Researcher: The target is glutaredoxin arsenate reductase: MSKTKVAFICVHNSCRSQIAEALGKHLAGDKFDFYSAGTEAIPQMNQDAVRLMKELYSIDMEQTQHSKLLKDIPPVDVVVTMGCNVNCPYLPCKHREDWGLEDPTGKSDEEFKNIIKKIEEQILHLK

The starting antibody Fv, numbered sequentially along each chain, is: VH: EVQLVQSGAEVKKPGESLKISCKGSGYTFTDYWIGWVRQMPGKGLEWMGDIDPEDSPTYYSEKFKVQVTISADKSISTAYLQWSSLKASDTAMYYCARLGSEDQPLLQYWGQGTLVTVSS VL: DIVMTQTPLSLSVTPGQPASISCRSSQSLLVYGGKNLLHWYLQKPGQSPQLLIYEASSRFEGVPDRFSGSGSGTDFTLKISRVEAEDVGVYYCMQMLLAPGTFGQGTKVEIK

Structure prediction before any mutation:
Amino acid sequence: MSKTKVAFICVHNSCRSQIAEALGKHLAGDKFDFYSAGTEAIPQMNQDAVRLMKELYSIDMEQTQHSKLLKDIPPVDVVVTMGCNVNCPYLPCKHREDWGLEDPTGKSDEEFKNIIKKIEEQILHLK
Amino acid sequence: EVQLVQSGAEVKKPGESLKISCKGSGYTFTDYWIGWVRQMPGKGLEWMGDIDPEDSPTYYSEKFKVQVTISADKSISTAYLQWSSLKASDTAMYYCARLGSEDQPLLQYWGQGTLVTVSS
Amino acid sequence: DIVMTQTPLSLSVTPGQPASISCRSSQSLLVYGGKNLLHWYLQKPGQSPQLLIYEASSRFEGVPDRFSGSGSGTDFTLKISRVEAEDVGVYYCMQMLLAPGTFGQGTKVEIK
């Protein structure tokens, strides 16, 4: 039985969508296959995201993930956009949603951790 | 048979409001996005924006973002394009179009067009 | 927004001769599996646009085989192997990778 495939999309695939992929695999990888990509991906992940994911979850995203373009992910069942700065991709899928997350880049660790916790909550409510 | 039927031609004056409609039939209306396309006289096609009628999120091209409102009423399978205050530069043909199935996001079906003329 | 650029903007073609229309996008339209989210439409005089080619190279149902599409990434071509009188109109390429979708400027094809 194949698992439901979920893709997290943001502009650069460096922060929110990478966190979502990592947390998804960690928390719900038995139910879903998770991917992430950017509409204009850049090669380096956000270093505060990398650091905080190690601190909070013992996840080293640089060992398991990298920035990807839309062409680099397979067809998925669910497309999730991270928030306000991303055009909705037209990619074939069964369901689309937007999580409306603020961009934590350049913000305090407390604000950054709040965004990470929101991502965790959303993943735990995935069906 | 999938059909998109638009409301009739409109002749308006600058400053008046207008709401034109696009009624979908022959398919489950809430399963597909509806887009709006402008064609100014003698000009090419311009995508204005689209709506997912299931939840009513709308996406606008930057050019049209504050100039029009796209909406839908899923209870009557109808999408709308609306101006609060028309300008002469709004004179154009307006098409609605259905994006393909969730598996093929392309404009397979088009309405017949609504000609909007705005003149003093 | 993704910018789509067509060349030429106008063609006059002798009946029975080939025609070729180019379309370039400001960023790659390629998705998984070698598919490109680039589509071609024809608007005949006085009509709504109609789909000809989807995903760069697939003909829509009922489209004559004299129409073919090719290209990948940022560069695409529509070819008509033998232009007929019914092919008169304006041809548009359109990207459907990101909302909002965007059109090329159009290529007007006429018969001489």

Modeller: Every structure and effect on binding described here comes from computation, not experiment.

Researcher: Heavy-chain H:E102, in CDR-H3, shares a backbone hydrogen bond with target C93 and rests against K94. Is H:E102D likely to hurt the interaction?

Modeller: No, predicted binding stays about the same, so the start remains the running best. Aspartate only grazes target P92, C93 and K94, suggesting that glutamate's closer contacts contribute little.

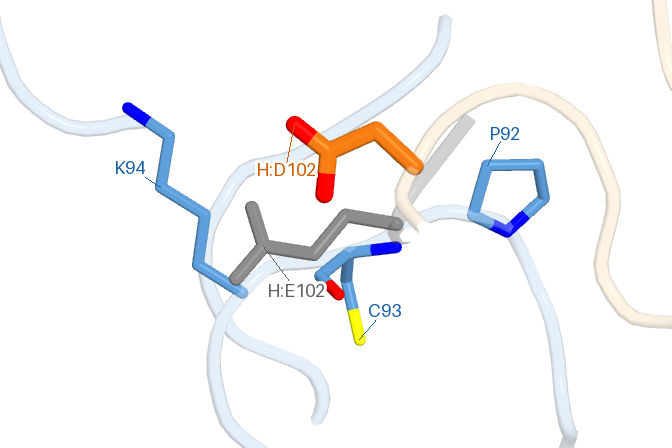
H:E102D near target P92, C93 and K94, with the old binder superimposed on the new pose, the old side chain gray, the new one orange and target residues blue. Throughout, dashed lines are the polar contacts of just the one model drawn; the discussion ignores those that don't recur across predictions.

Researcher: Neighbouring H:D103 just brushes target P92. True or false: H:D103W would cost some binding.

Modeller: False; predicted binding is about level, and the mutation is not kept. Tryptophan also only brushes P92, while H:W33 loses contact with target R96. The large ring apparently finds little surface to bury against.

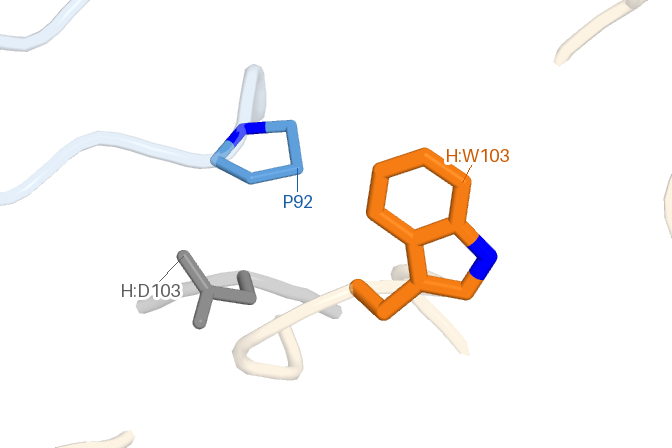
H:D103W beside target P92.

Researcher: Light-chain L:V31, in CDR-L1, sits against target L91. Would L:V31Q bind any differently from the running best?

Modeller: Yes, it is predicted to bind more weakly, so valine stays. This candidate has no reliable pose, but a longer, polar side chain plausibly suits the target's leucine less well.

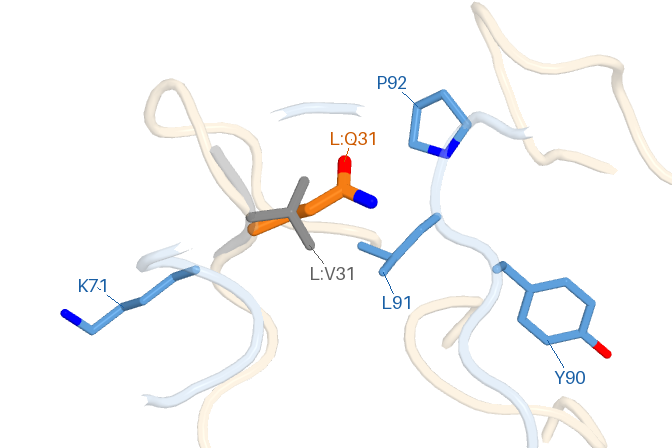
L:V31Q with target K71, Y90, L91 and P92.

Researcher: In CDR-L3, L:A99 touches target C88 and Y90 and shares a backbone hydrogen bond with C88. How would you characterise the impact of L:A99T on the bound state?

Modeller: The modelled bound state is greatly stabilised, making this the running best. Threonine keeps the backbone bond and Y90 contact. Its hydroxyl bonds to the backbone of target V86 and C88, and its own backbone bonds to N87. A small polar group probably suits this loop's exposed backbone. Elsewhere, L:V31 gains contact with target L70, and L:Y32 bonds to L70's backbone and meets V76, while L:L98 leaves T39.

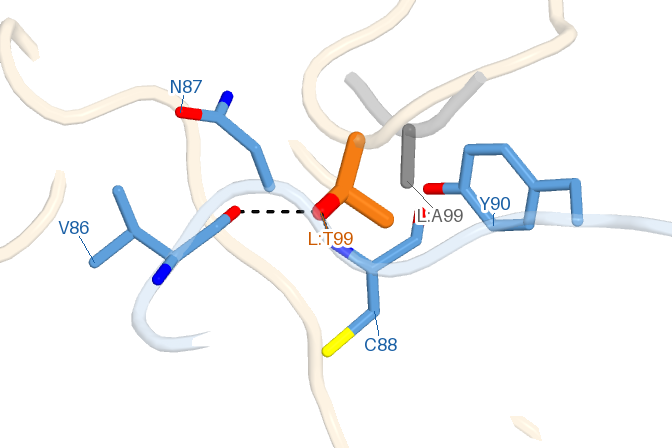
L:A99T with target V86, N87, C88 and Y90.

Researcher: With L:T99 in place, H:E102 has no consistent target contact. Is H:E102H likely to hurt the interaction?

Modeller: Yes, the prediction is weaker binding, so glutamate stays. Histidine gains a backbone hydrogen bond with target C93 and lies against C93 and K94. However, H:P105 loses target Y90 and L:Y32 loses V76, which may outweigh the gain.

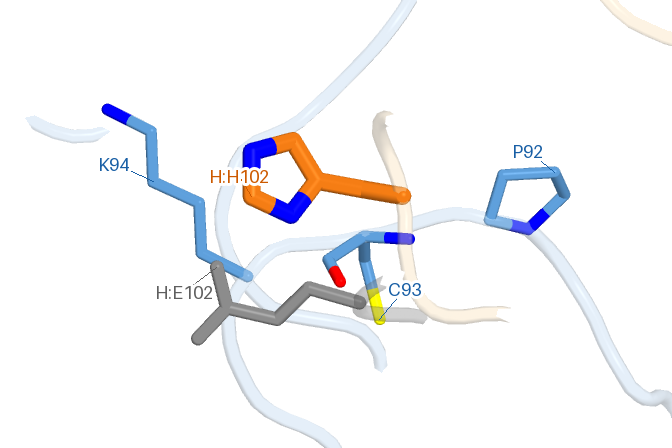
H:E102H near target P92, C93 and K94, with the old binder superimposed on the new pose.

Researcher: L:T99 hydrogen-bonds to target V86, N87 and C88 and touches Y90. True or false: L:T99W would cost some binding.

Modeller: True, the predicted loss is large, and threonine stays. The pose is uncertain, but tryptophan lacks the hydroxyl and is probably too bulky to sit so near the target's backbone.

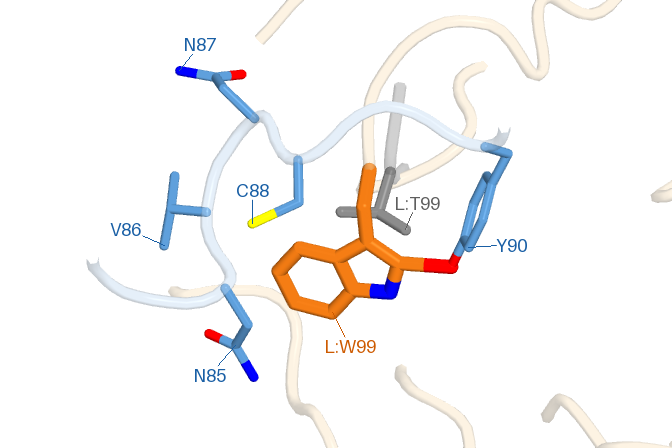
L:T99W with target N85, V86, N87, C88 and Y90.

Researcher: Would L:T99Y, replacing that same loop-bonding threonine, bind any differently from the running best?

Modeller: Yes, far more weakly in the prediction, so it is dropped. No dependable pose emerges. Tyrosine has a hydroxyl, but carries it beyond a large ring, suggesting that size and hydroxyl placement matter here.

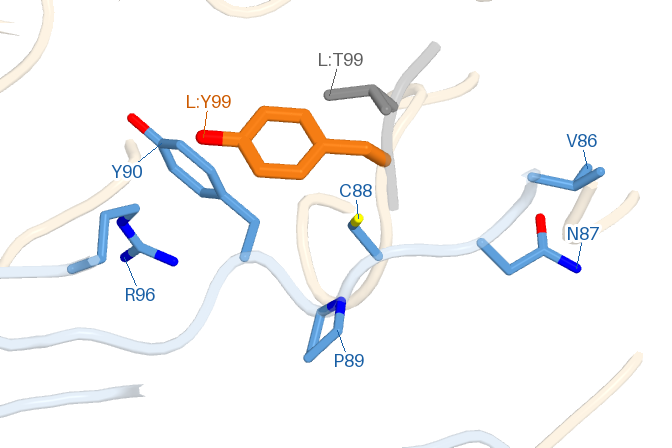
L:T99Y with target V86 through Y90 and R96.

Researcher: Next door, L:L98 lies against target N87 and P89. How does L:L98T affect the bound state?

Modeller: It is predicted to be strongly destabilised, so leucine stays. The new contacts are uncertain; shorter, more polar threonine may cover the proline ring poorly.

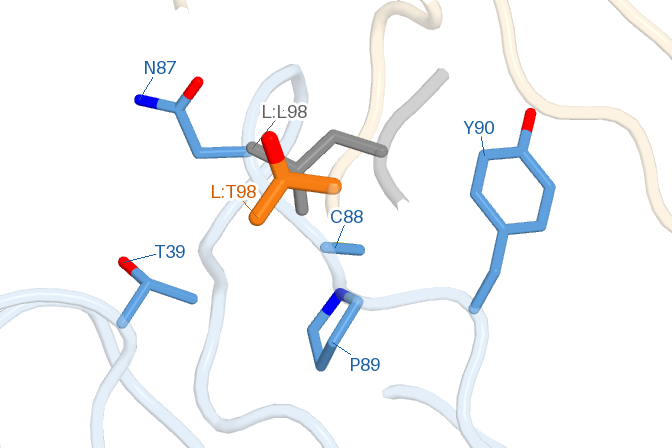
L:L98T with target T39 and N87 through Y90.

Researcher: L:M96, also in CDR-L3, contacts target Y90. Is L:M96P likely to hurt the interaction?

Modeller: Yes, predicted binding falls sharply, and methionine stays. The candidate cannot be placed reliably. Proline removes a flexible nonpolar side chain and restricts the backbone, which could distort the binder's loop.

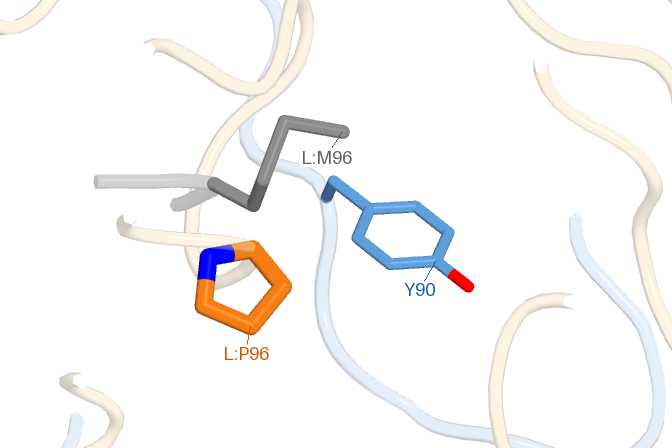
L:M96P beside target Y90.

Researcher: In the same loop, L:G101 now only skims target Y90. True or false: L:G101F would cost some binding.

Modeller: True, a large loss is predicted, so glycine stays. Phenylalanine meets target Y90 and P92, but the binder sits differently, suggesting that the original arrangement has no room for the ring.

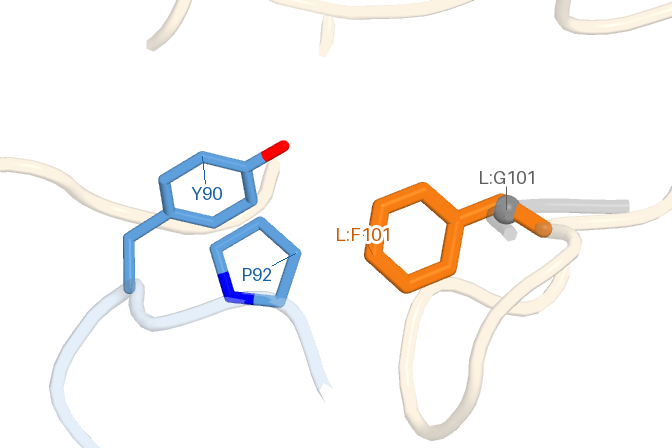
L:G101F near target Y90 and P92, with the old binder superimposed on the new pose.

Researcher: L:K35, in CDR-L1, makes no lasting target contact. Would L:K35I bind any differently?

Modeller: Yes, it is expected to bind more strongly, and joins L:A99T in the running best. Isoleucine lightly touches target P92, while L:T99 gains a backbone-to-backbone bond with N87 and loses its bond to V86. A nonpolar neighbour may suit proline better than a charged one, though so faint a contact hardly explains the gain.

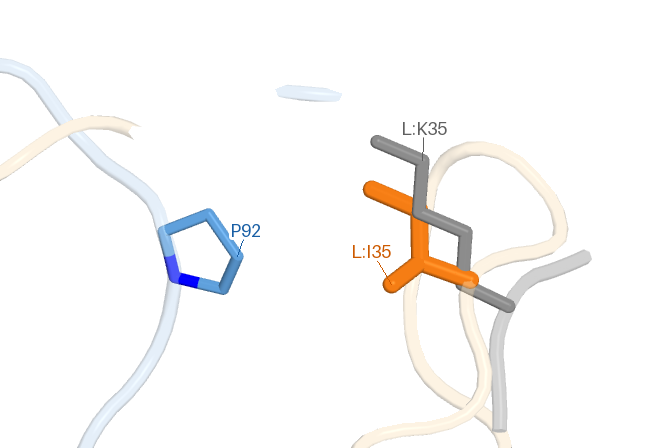
L:K35I beside target P92.

Researcher: H:E102 now grazes target P92, C93, K94 and R96. How would you characterise H:E102H in this background?

Modeller: The computed stability is essentially unaltered, so glutamate stays. Histidine shares a backbone bond with target C93, touches K94 and hydrogen-bonds to R96. Extra contacts here again bring no benefit, and the earlier penalty seems to depend on context.

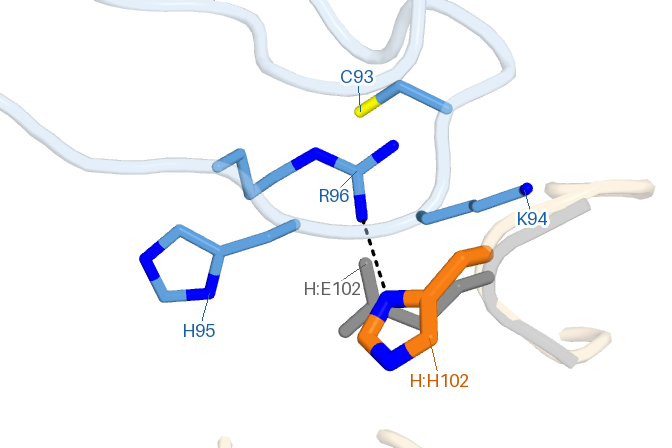
H:E102H with target C93, K94, H95 and R96.

Researcher: L:L98 still rests on target N87 and P89. Is L:L98S likely to hurt the interaction?

Modeller: Yes, severely according to the prediction, so it is set aside. The pose is unresolved, but small, polar serine probably cannot replace leucine's nonpolar surface.

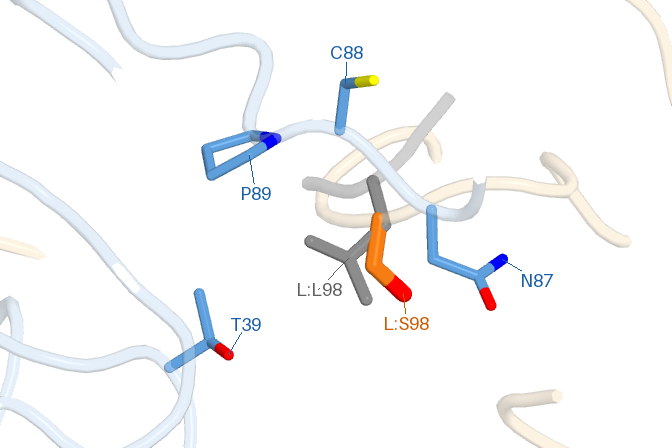
L:L98S overlaid on the earlier design's pose, with target T39, N87, C88 and P89.

Researcher: True or false: L:L98H, at that same contact with target N87 and P89, would cost some binding.

Modeller: True, predicted binding drops steeply, and leucine stays. Again there is no trustworthy pose. Histidine offers bulk but is flat and polar, so size alone seems insufficient.

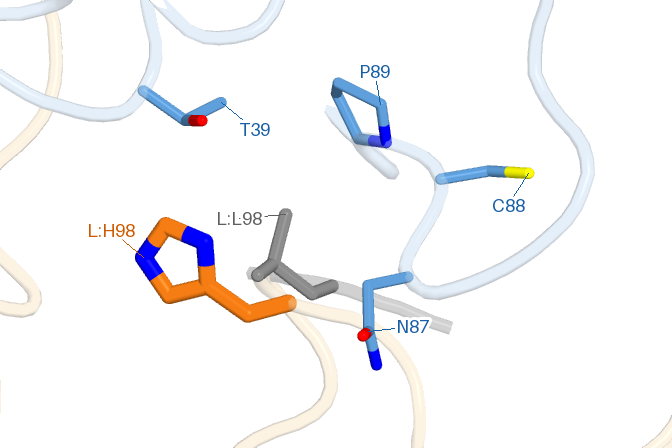
L:L98H overlaid on the earlier design's pose, with target T39, N87, C88 and P89.

Researcher: In CDR-H3, H:L99 leans on target Y90. Would H:L99F bind any differently from the running best?

Modeller: Yes, more strongly in the prediction, so this mutation is carried forward too. Phenylalanine meets the same Y90. With no new partner, the likely explanation is a better fit between aromatic rings.

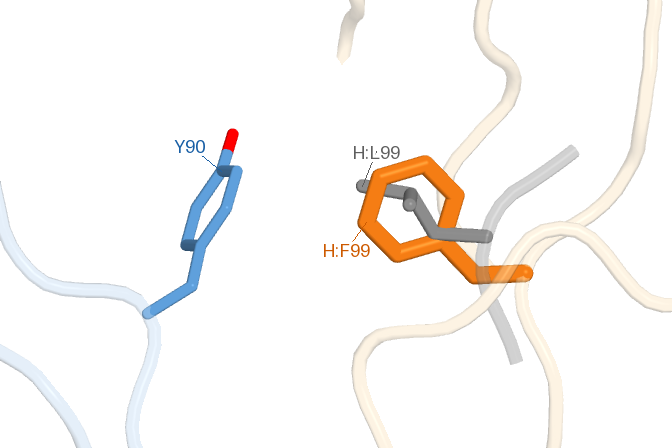
H:L99F beside target Y90.

Researcher: L:L98 now touches target T39 as well as N87 and P89. What does L:L98G do to the bound state?

Modeller: The modelled bound state is destabilised, so leucine stays. Glycine holds no stable contact. Hydrogen bonds disappear between L:L97 and target Y90 and from L:D1 and L:T99 to N87. Meanwhile, H:W33 meets Y90, and H:E102 bonds to the backbone of C93 and H95. Losing leucine's packing probably loosens CDR-L3 more than these gains can offset.

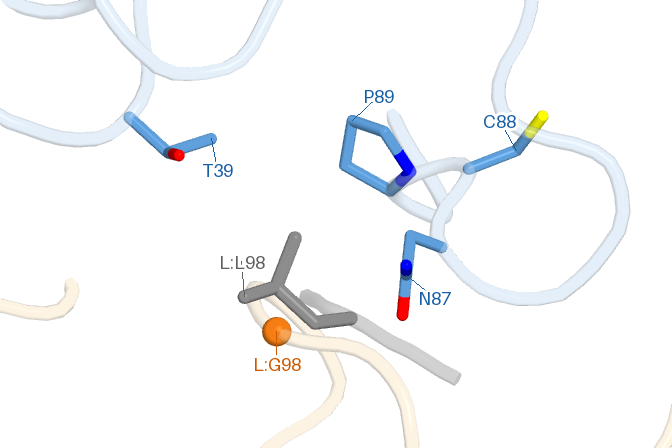
L:L98G with target T39, N87, C88 and P89.

Researcher: In CDR-L1, L:L30 lies against target K71, in a helix. Is L:L30D likely to hurt the interaction?

Modeller: No, predicted binding is about the same, and the running best stands. Aspartate still touches K71, L:G33 gains a backbone bond with it, and L:L97 meets target L70. No salt bridge appears, which may be why the opposite charge brings no advantage.

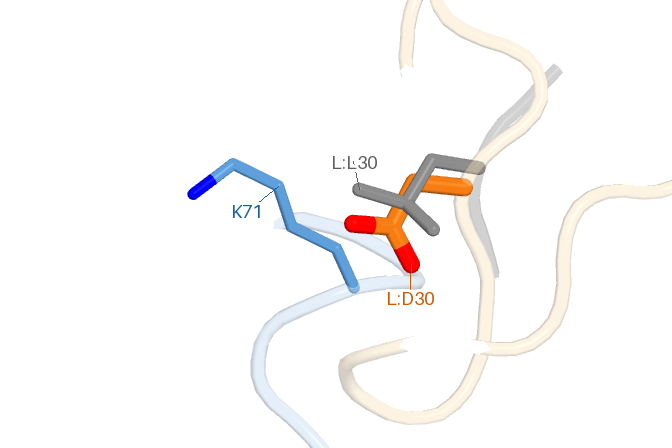
L:L30D beside target K71.

Researcher: Which candidate is best overall?

Modeller: L:A99T+L:K35I+H:L99F, which has a confidently modelled interface and is predicted to bind far better than the start: VH: EVQLVQSGAEVKKPGESLKISCKGSGYTFTDYWIGWVRQMPGKGLEWMGDIDPEDSPTYYSEKFKVQVTISADKSISTAYLQWSSLKASDTAMYYCARFGSEDQPLLQYWGQGTLVTVSS VL: DIVMTQTPLSLSVTPGQPASISCRSSQSLLVYGGINLLHWYLQKPGQSPQLLIYEASSRFEGVPDRFSGSGSGTDFTLKISRVEAEDVGVYYCMQMLLTPGTFGQGTKVEIK

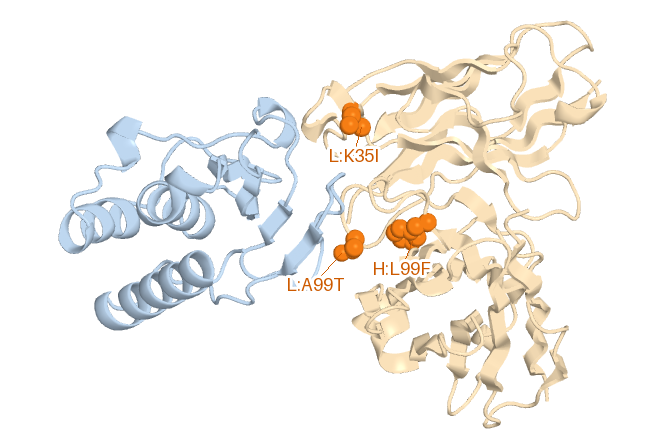
The final complex, with the target pale blue, the binder pale orange and the side chains of L:A99T+L:K35I+H:L99F as orange spheres.

Researcher: What does this target want from a binder?

Modeller: The predictions favor hydrogen bonds along the target's N87 to Y90 loop and close packing around Y90. That tyrosine hydrogen-bonds to H:D50 and is surrounded by residues including H:Y59, H:P105, L:M96 and H:F99, where an aromatic ring outperforms leucine. They favor small, hydroxyl-bearing L:T99 against the loop's backbone, and nonpolar L:L98 against target T39, N87 and P89.

In CDR-L1, they favor nonpolar L:V31 against target L70 and L91, and isoleucine over lysine at L:35. L:Y32 spans target I73 to V76, L91 and P92, though no candidate varies it.

They argue against large rings at L:99 or L:101, proline at L:96, glutamine at L:31, and polar residues or glycine at L:98. The mutations at H:102, H:103 and L:30 offer no predicted gain, even where they add contacts.